Student: What is the target?

Tutor: It is a small helical protein from Malassezia, annotated as containing a CHCH-like Cx9C domain of the IMS import disulfide relay system.

Student: And where is its site? Here are the sequences.

Target: MENAMETVGRNCATEMANFERCIVANKGDGSKCAEAQQALGQCAARAVPLLQAVKEQCGPAIRAYDSCMQRNAQKSDDELTEACTPMLRELWACTERVKAETSS

Starting minibinder: RRRLVLRYGGALAAILFALLNPPEDREVEIVFPYRDPDGETRYGRATLTFDDDGALESARFELDVPEPDPAEAASPAASAFARALANFLRQ

Predicted complex (target, then binder):
């Protein structure tokens, strides 16, 4: 099966190029590229229904992992790893369940 | 062993990119940029291993690692995708 990057690259080439040019022009600072970033995300969700399903079903797991990394960013690498590996495992498992449910 | 170096995005972007573009290898190392509290760009590393069924076996997260060689960086397109993906999925 074609992966998500390949599908988005084929179906959202314009949106990807627009965001890429903007982010490069701003030296990686995406704060000036919010419109292009959102356009690419919306196009990707249209092209890869899996993305919308993951967002809907795994959003809490995504946010839990993201929050864990932020809360533990000032701790030692060992403490960060121990605290956030469970969140990553749950996110990974959730995404794999959604992938399995969306394939025929 | 697979090594991915992102030009943009952060720890979330790195993980989500790997989830949606699964590597063939049993071990994947992802280097990613992030901003520290002072606004300085730093780099982090996520090292992931997988079992025979493709499930996550172990993870290691390291922050404030050495800046990667620019020649190793993934294409600007892949890095841009990872960042937009992270933004979309966490909303």
């Amino acid at each position: 099966m074609e992966n998500a990057m390949e599908t988005v690259g084929r179906n959202c080439a314009t949106e990807m190029a627009n965001f890429e040019r903007c982010i490069v022009a701003n030296k990686g600072d995406g704060s000036k590229c919010a419109e292009a970033q959102q356009a690419l995300g919306q196009c990707a969700a249209r092209a890869v229904p899996l993305l919308q399903a993951v967002k809907e079903q795994c959003g809490p797991a995504i946010r839990a992992y993201d929050s864990c990394m932020q809360r533990n960013a000032q701790k030692s690498d060992d403490e960060l790893t121990e605290a956030c590996t469970p969140m990553l495992r749950e996110l990974w498992a959730c995404t794999e369940r959604v992938k399995a449910e969306t394939s025929s | 062993r697979r090594r991915l170096v992102l030009r943009y995005g952060g720890a979330l972007a790195a993980i989500l990119f790997a989830l949606l573009n699964p590597p063939e290898d049993r071990e994947v190392e992802i280097v990613f940029p992030y901003r520290d509290p002072d606004g300085e760009t730093r780099y982090g590393r996520a090292t992931l291993t997988f079992d025979d069924d493709g499930a996550l076996e172990s993870a290691r997260f390291e922050l404030d690692v050495p800046e990667p060689d620019p020649a190793e960086a993934a294409s600007p397109a892949a890095s841009a995708f990872a960042r937009a993906l992270a933004n979309f999925l966490r909303q």

Tutor: The site is mostly helical, running from target Met5 and Phe19 past Leu51 and Tyr65 to Trp92. The binder meets it mainly with two helices and a strand. All structures and binding outcomes here are computed, and none is measured.

Student: What does A11D do to the binder?

Tutor: Predicted binding is about the same. Ala11, in the first helix, only grazes target Tyr65 and Met69. Asp11 packs against both and hydrogen-bonds to Tyr65, but the cost of shielding a charge from water may offset that. The starting design remains the running best.

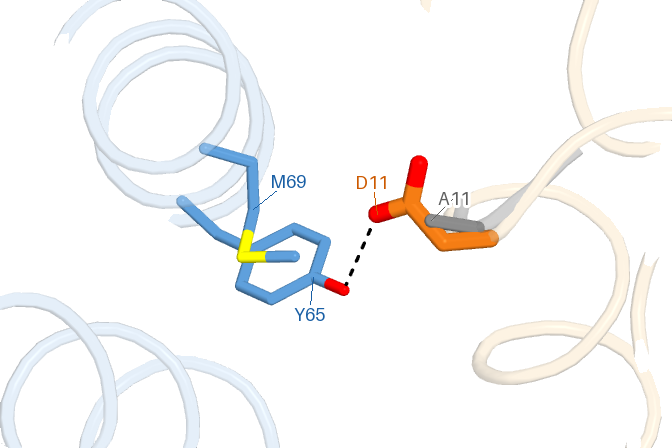
A11D near target Tyr65 and Met69, with the old side chain gray, the new one orange and target residues blue. Here and below, any dashes link polar atoms that lie close in one sampled model; the text follows the consensus of the predictions, so the two can differ.

Student: And A80L?

Tutor: Predicted binding hardly changes. In the second helix, Leu80 adds target Met16 to alanine's contacts with Phe19 and Glu20. Other contacts come and go, and the mutation is not kept.

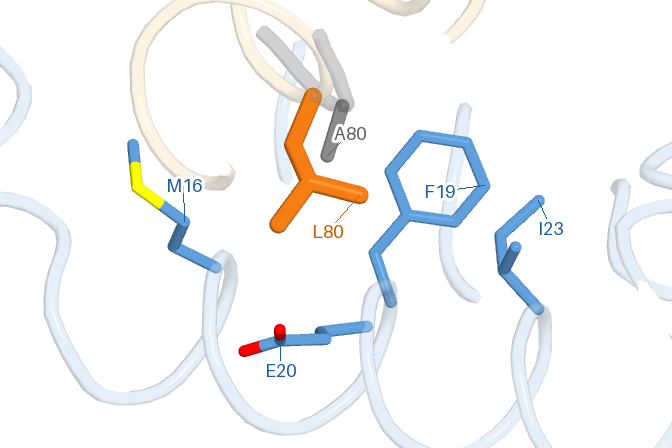
A80L beside target Met16, Phe19, Glu20 and Ile23.

Student: What about A11K+S58G+E62K?

Tutor: This mutant is predicted to bind worse. Lys11 rests on target Met69, and Lys62 removes a like-charge pairing with target Asp77. Gly58, like serine, just brushes target Arg89, but its flexibility may loosen the binder's fourth strand.

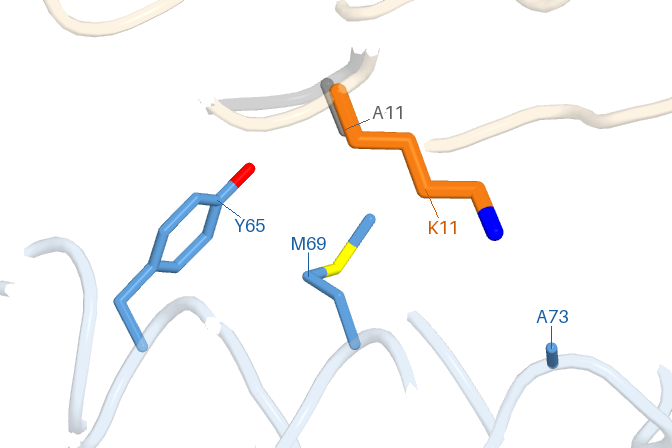
A11K with target Tyr65, Met69 and Ala73.

Student: How does A11D+F81Y+L85I fare?

Tutor: Predicted binding is stronger, making this the running best. Asp11 again hydrogen-bonds to target Tyr65. Tyr81 keeps target Met5 and Val8 while trading Met16 for Ala4, and Ile85 sits on target Leu51 as leucine does. A11D alone is neutral, so the second-helix mutations probably contribute, though neither is tested separately.

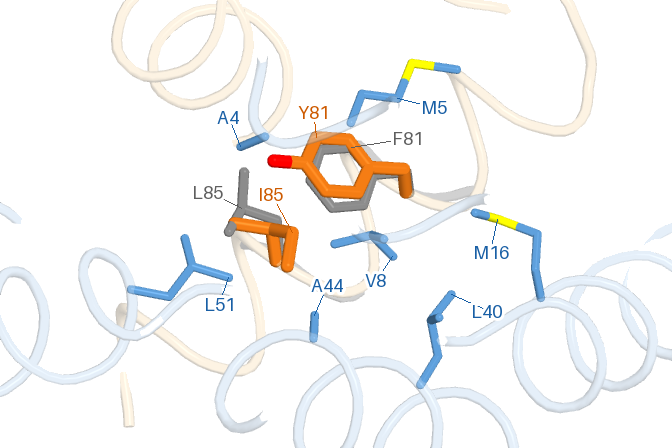
F81Y and L85I among target Ala4, Met5, Val8, Met16 and Leu51.

Student: What happens with A59S+P76E+L89F?

Tutor: Predicted binding is much weaker. Ser59 turns packing on target Thr85 into a hydrogen bond, while Glu76, like proline, scarcely reaches target Glu20. Phe89 adds target Leu51 to Val54, Lys55 and Ile62. The ring may crowd that patch, or losing proline may unsettle the second helix.

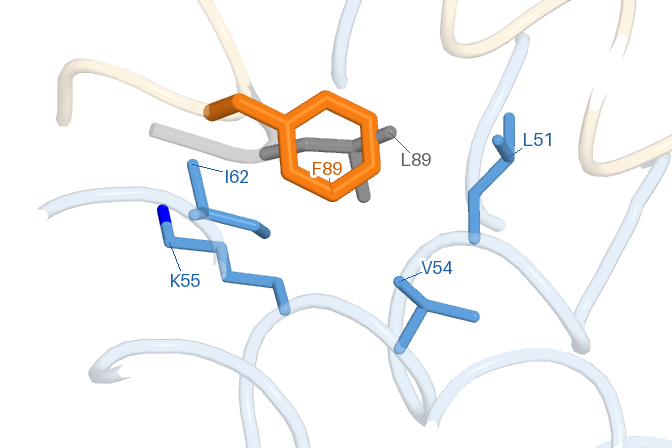
L89F against target Leu51, Val54, Lys55 and Ile62.

Student: And Y8R?

Tutor: It is predicted to bind better and becomes the running best. Both side chains pack on target Ile23 from a loop, so the local contacts don't explain the gain. Elsewhere, binder Leu48 and Phe61 pick up target Leu88 and Thr81, respectively.

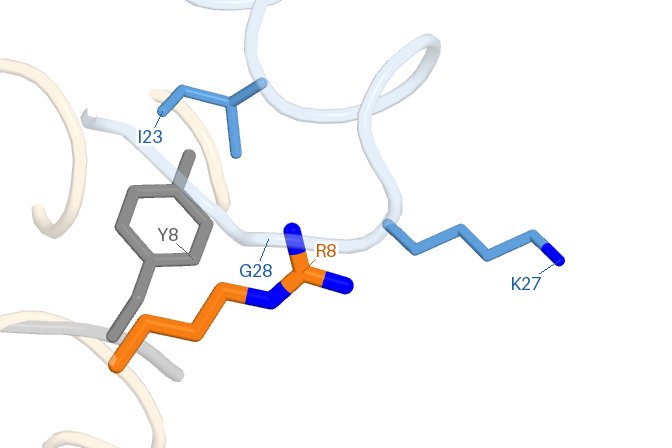
Y8R near target Ile23, Lys27 and Gly28.

Student: What does L16F+E57V+A80L give?

Tutor: Much weaker predicted binding. Phe16 reaches beyond target Ile62 to Val54 and Leu91, Val57 keeps the backbone hydrogen bond to target Arg89, and Leu80 adds target Glu20. However, binder Leu12, Ile15 and Leu19 lose target Asp66, Tyr65 and Leu91, respectively, suggesting that the ring displaces the first helix.

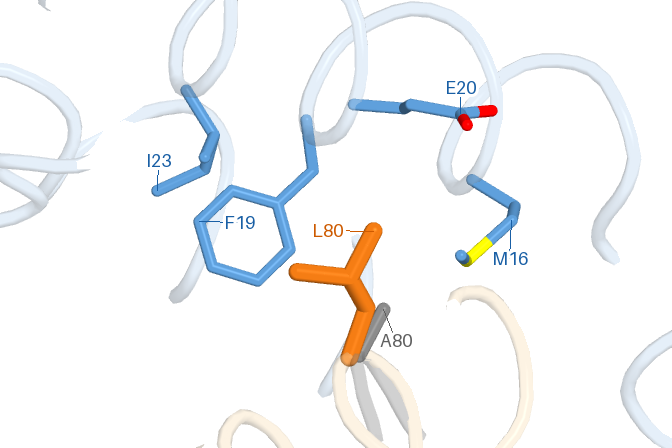
A80L with target Met16, Phe19, Glu20 and Ile23.

Student: How about E62Y+Y81L+R90D?

Tutor: This one is predicted to bind far worse. Asp90 replaces a salt bridge to target Asp66 with a like-charge pairing, a plausible cause. Leu81 also swaps target Ala4 for Leu40, while Tyr62, like glutamate, makes little contact with target Asp77.

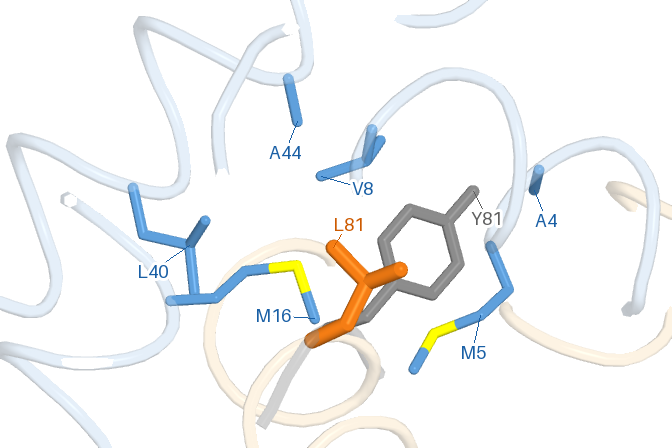
Y81L among target Ala4, Met5, Val8 and Leu40.

Student: And L20F+A80L+R83Q?

Tutor: Predicted binding is stronger, and all three carry forward in the running best. Phe20 extends the first helix's packing from target Leu51 to Leu50 and Val54. Leu80 spreads from target Phe19 to Met16 and Glu20, while Gln83 largely gives up arginine's contacts with target Phe19 and Gln37. Broader hydrophobic coverage may be responsible, although A80L alone is neutral in the starting design.

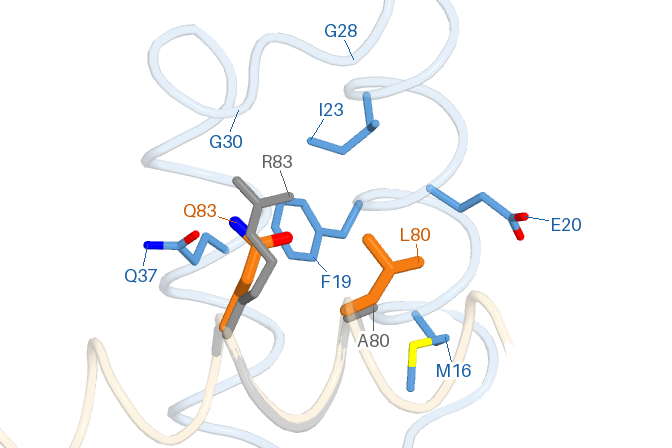
A80L and R83Q near target Met16, Phe19, Glu20 and Gln37.

Student: What comes of L16F+A55R+A77E?

Tutor: Predicted binding is weaker. Phe16 again gains target Val54 and Leu91 as binder Leu12 and Leu19 lose contacts, which fits the idea of crowding. Glu77 also brings a negative charge near target Glu20. Loop position 55 has no lasting contact with either side chain.

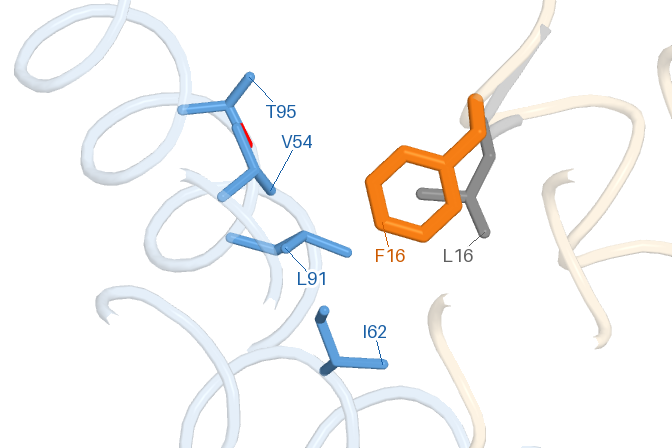
L16F beside target Val54, Ile62, Leu91 and Thr95.

Student: What about Q91W?

Tutor: The mutant is predicted to bind worse. The terminal glutamine only skims target Lys55 and Arg63, and tryptophan skims just Lys55, so its large ring apparently finds nowhere to bury itself. Binder Phe61 also loses target Thr81.

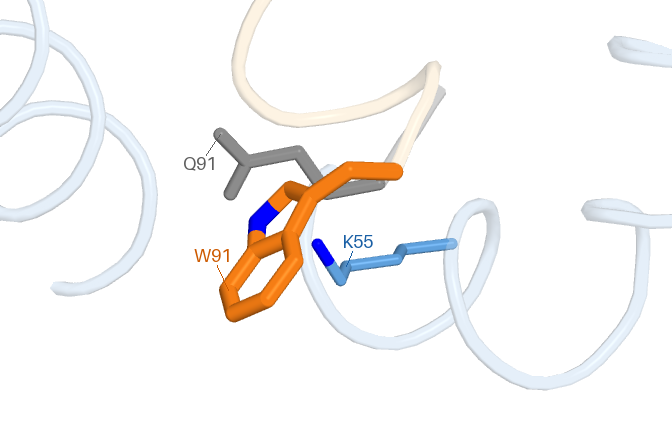
Q91W near target Lys55.

Student: And N21H+L56Q+S58V?

Tutor: Predicted binding is far weaker. His21 loses asparagine's hydrogen bond to the backbone of target Met5. Gln56 keeps target Trp92 but drops Leu88 and Arg89, and Val58 loses serine's faint contact with Arg89. Both loop mutations, at 21 and 56, may remove anchors.

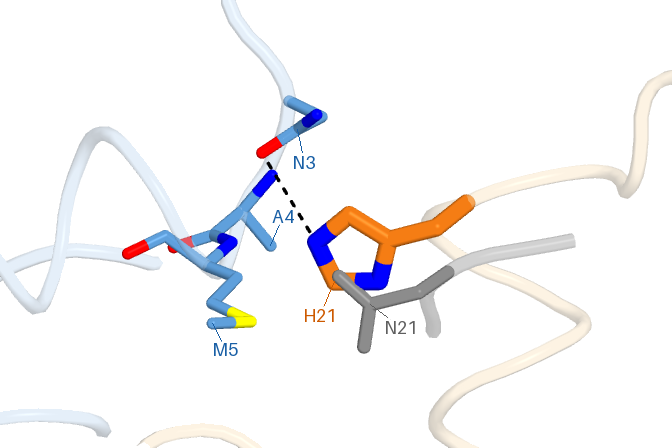
N21H with target Asn3, Ala4 and Met5.

Student: What does D11P do?

Tutor: Predicted binding is essentially unchanged, and Asp11 stays. Pro11 packs on target Met69 and hydrogen-bonds to Tyr65 through its backbone. It sheds aspartate's packing on Tyr65 but also its like-charge pairing with target Asp66, and these may cancel.

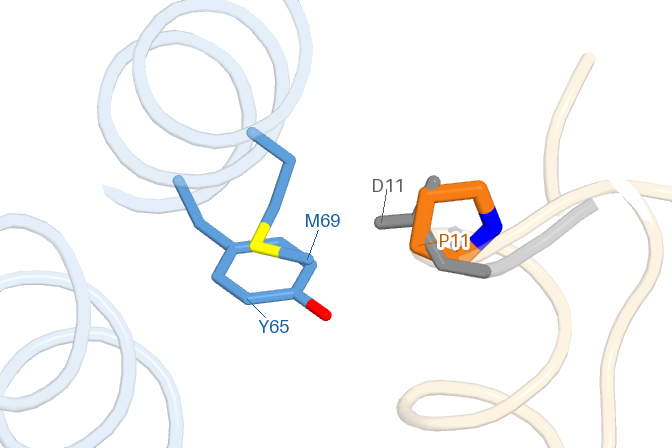
D11P beside target Tyr65 and Met69.

Student: How does R8K+F20D+I85L compare?

Tutor: It is predicted to bind much worse. Asp20 leaves target Leu50, Leu51 and Val54 to hydrogen-bond with the backbone of Ala4 and Met5, probably a poor exchange for hydrophobic packing. Lys8 keeps the hydrogen bond that Arg8 now makes to target Gly28 but loses Ile23. Leu85 stays on target Leu51.

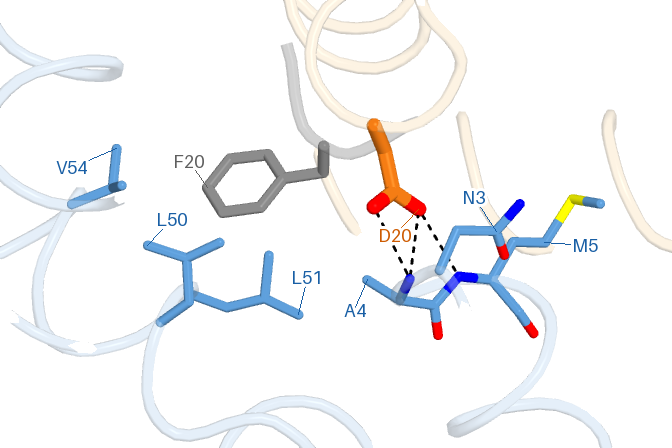
F20D with target Ala4, Met5, Leu50, Leu51 and Val54.

Student: What about L80A+Y81M+A84V?

Tutor: Predicted binding is much weaker. Ala80 keeps target Phe19 but uncovers Met16 and Glu20. Met81 and Val84 retain their predecessors' partners, though the fit may suffer from losing a rigid ring and adding valine, which suits helices less than alanine does.

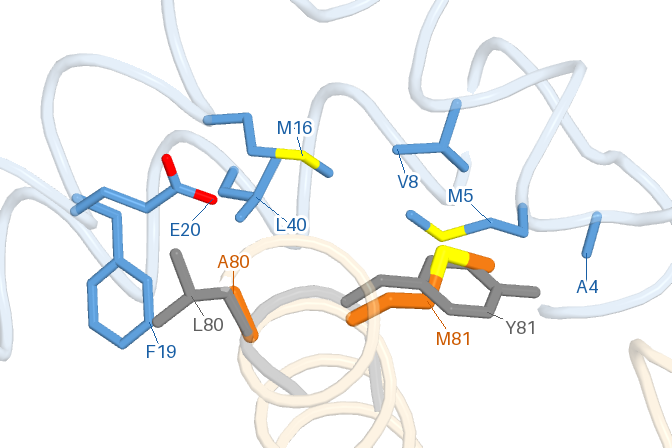
Y81M and L80A among target Ala4, Met5, Val8, Met16, Phe19 and Glu20.

Student: And F20L+Y81F+A84V?

Tutor: This mutant is predicted to bind worse. Leu20 loses target Val54, while Phe81 keeps tyrosine's partners. Val84 adds target Phe19 to Leu40, but binder Phe88 loses target Gly41, perhaps because valine nudges the helix.

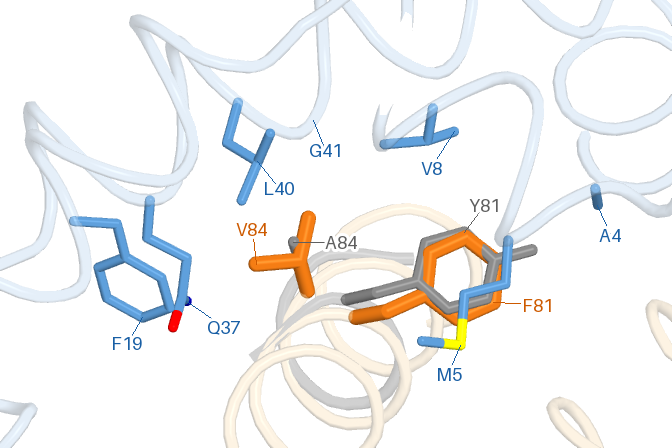
Y81F and A84V near target Ala4, Met5, Val8, Phe19 and Leu40.

Student: Which design is best overall?

Tutor: The one carrying Y8R+A11D+L20F+A80L+F81Y+R83Q+L85I. It is predicted to bind far better than the start, with a confidently modelled interface.

Final design: RRRLVLRRGGDLAAILFALFNPPEDREVEIVFPYRDPDGETRYGRATLTFDDDGALESARFELDVPEPDPAEAASPAASLYAQAIANFLRQ

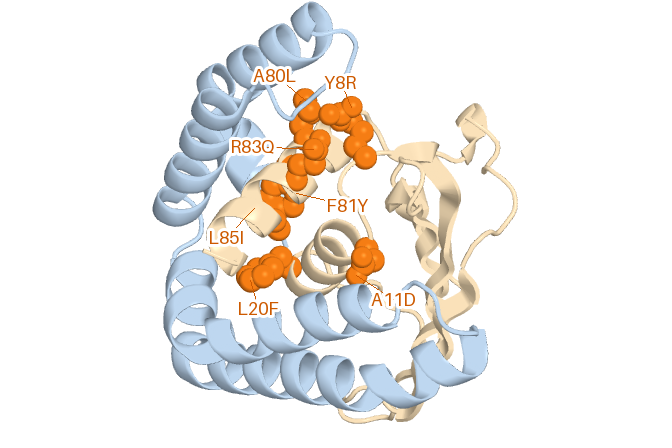
The final complex, with the target pale blue, the binder pale orange and the side chains that differ from the start as orange spheres.

Student: So what does this target want from a binder?

Tutor: The predictions favor broad hydrophobic coverage with closely fitted side chains. Binder Phe20, Ile85, Phe88 and Leu89 gather around target Leu51, while Leu80 covers target Met16 and Phe19 and Tyr81 covers target Met5 and Val8. Binder Leu19, Leu48, Phe50 and Leu56 surround target Trp92, and Phe61 lies against target Tyr65 and Met69, although most of these go unvaried.

At the edges, they favor Arg8 by target Ile23, Asn21 bonding to the target's backbone, and Arg90 paired with target Asp66. Position 11 accepts alanine, aspartate or proline.

They disfavor tryptophan at binder position 91. With less certainty, since these mutations come in groups, they also argue against phenylalanine at 16 or 89, valine at 84, polar residues at 20 or 56, and acids facing target Glu20 or Asp66 from positions 77 or 90.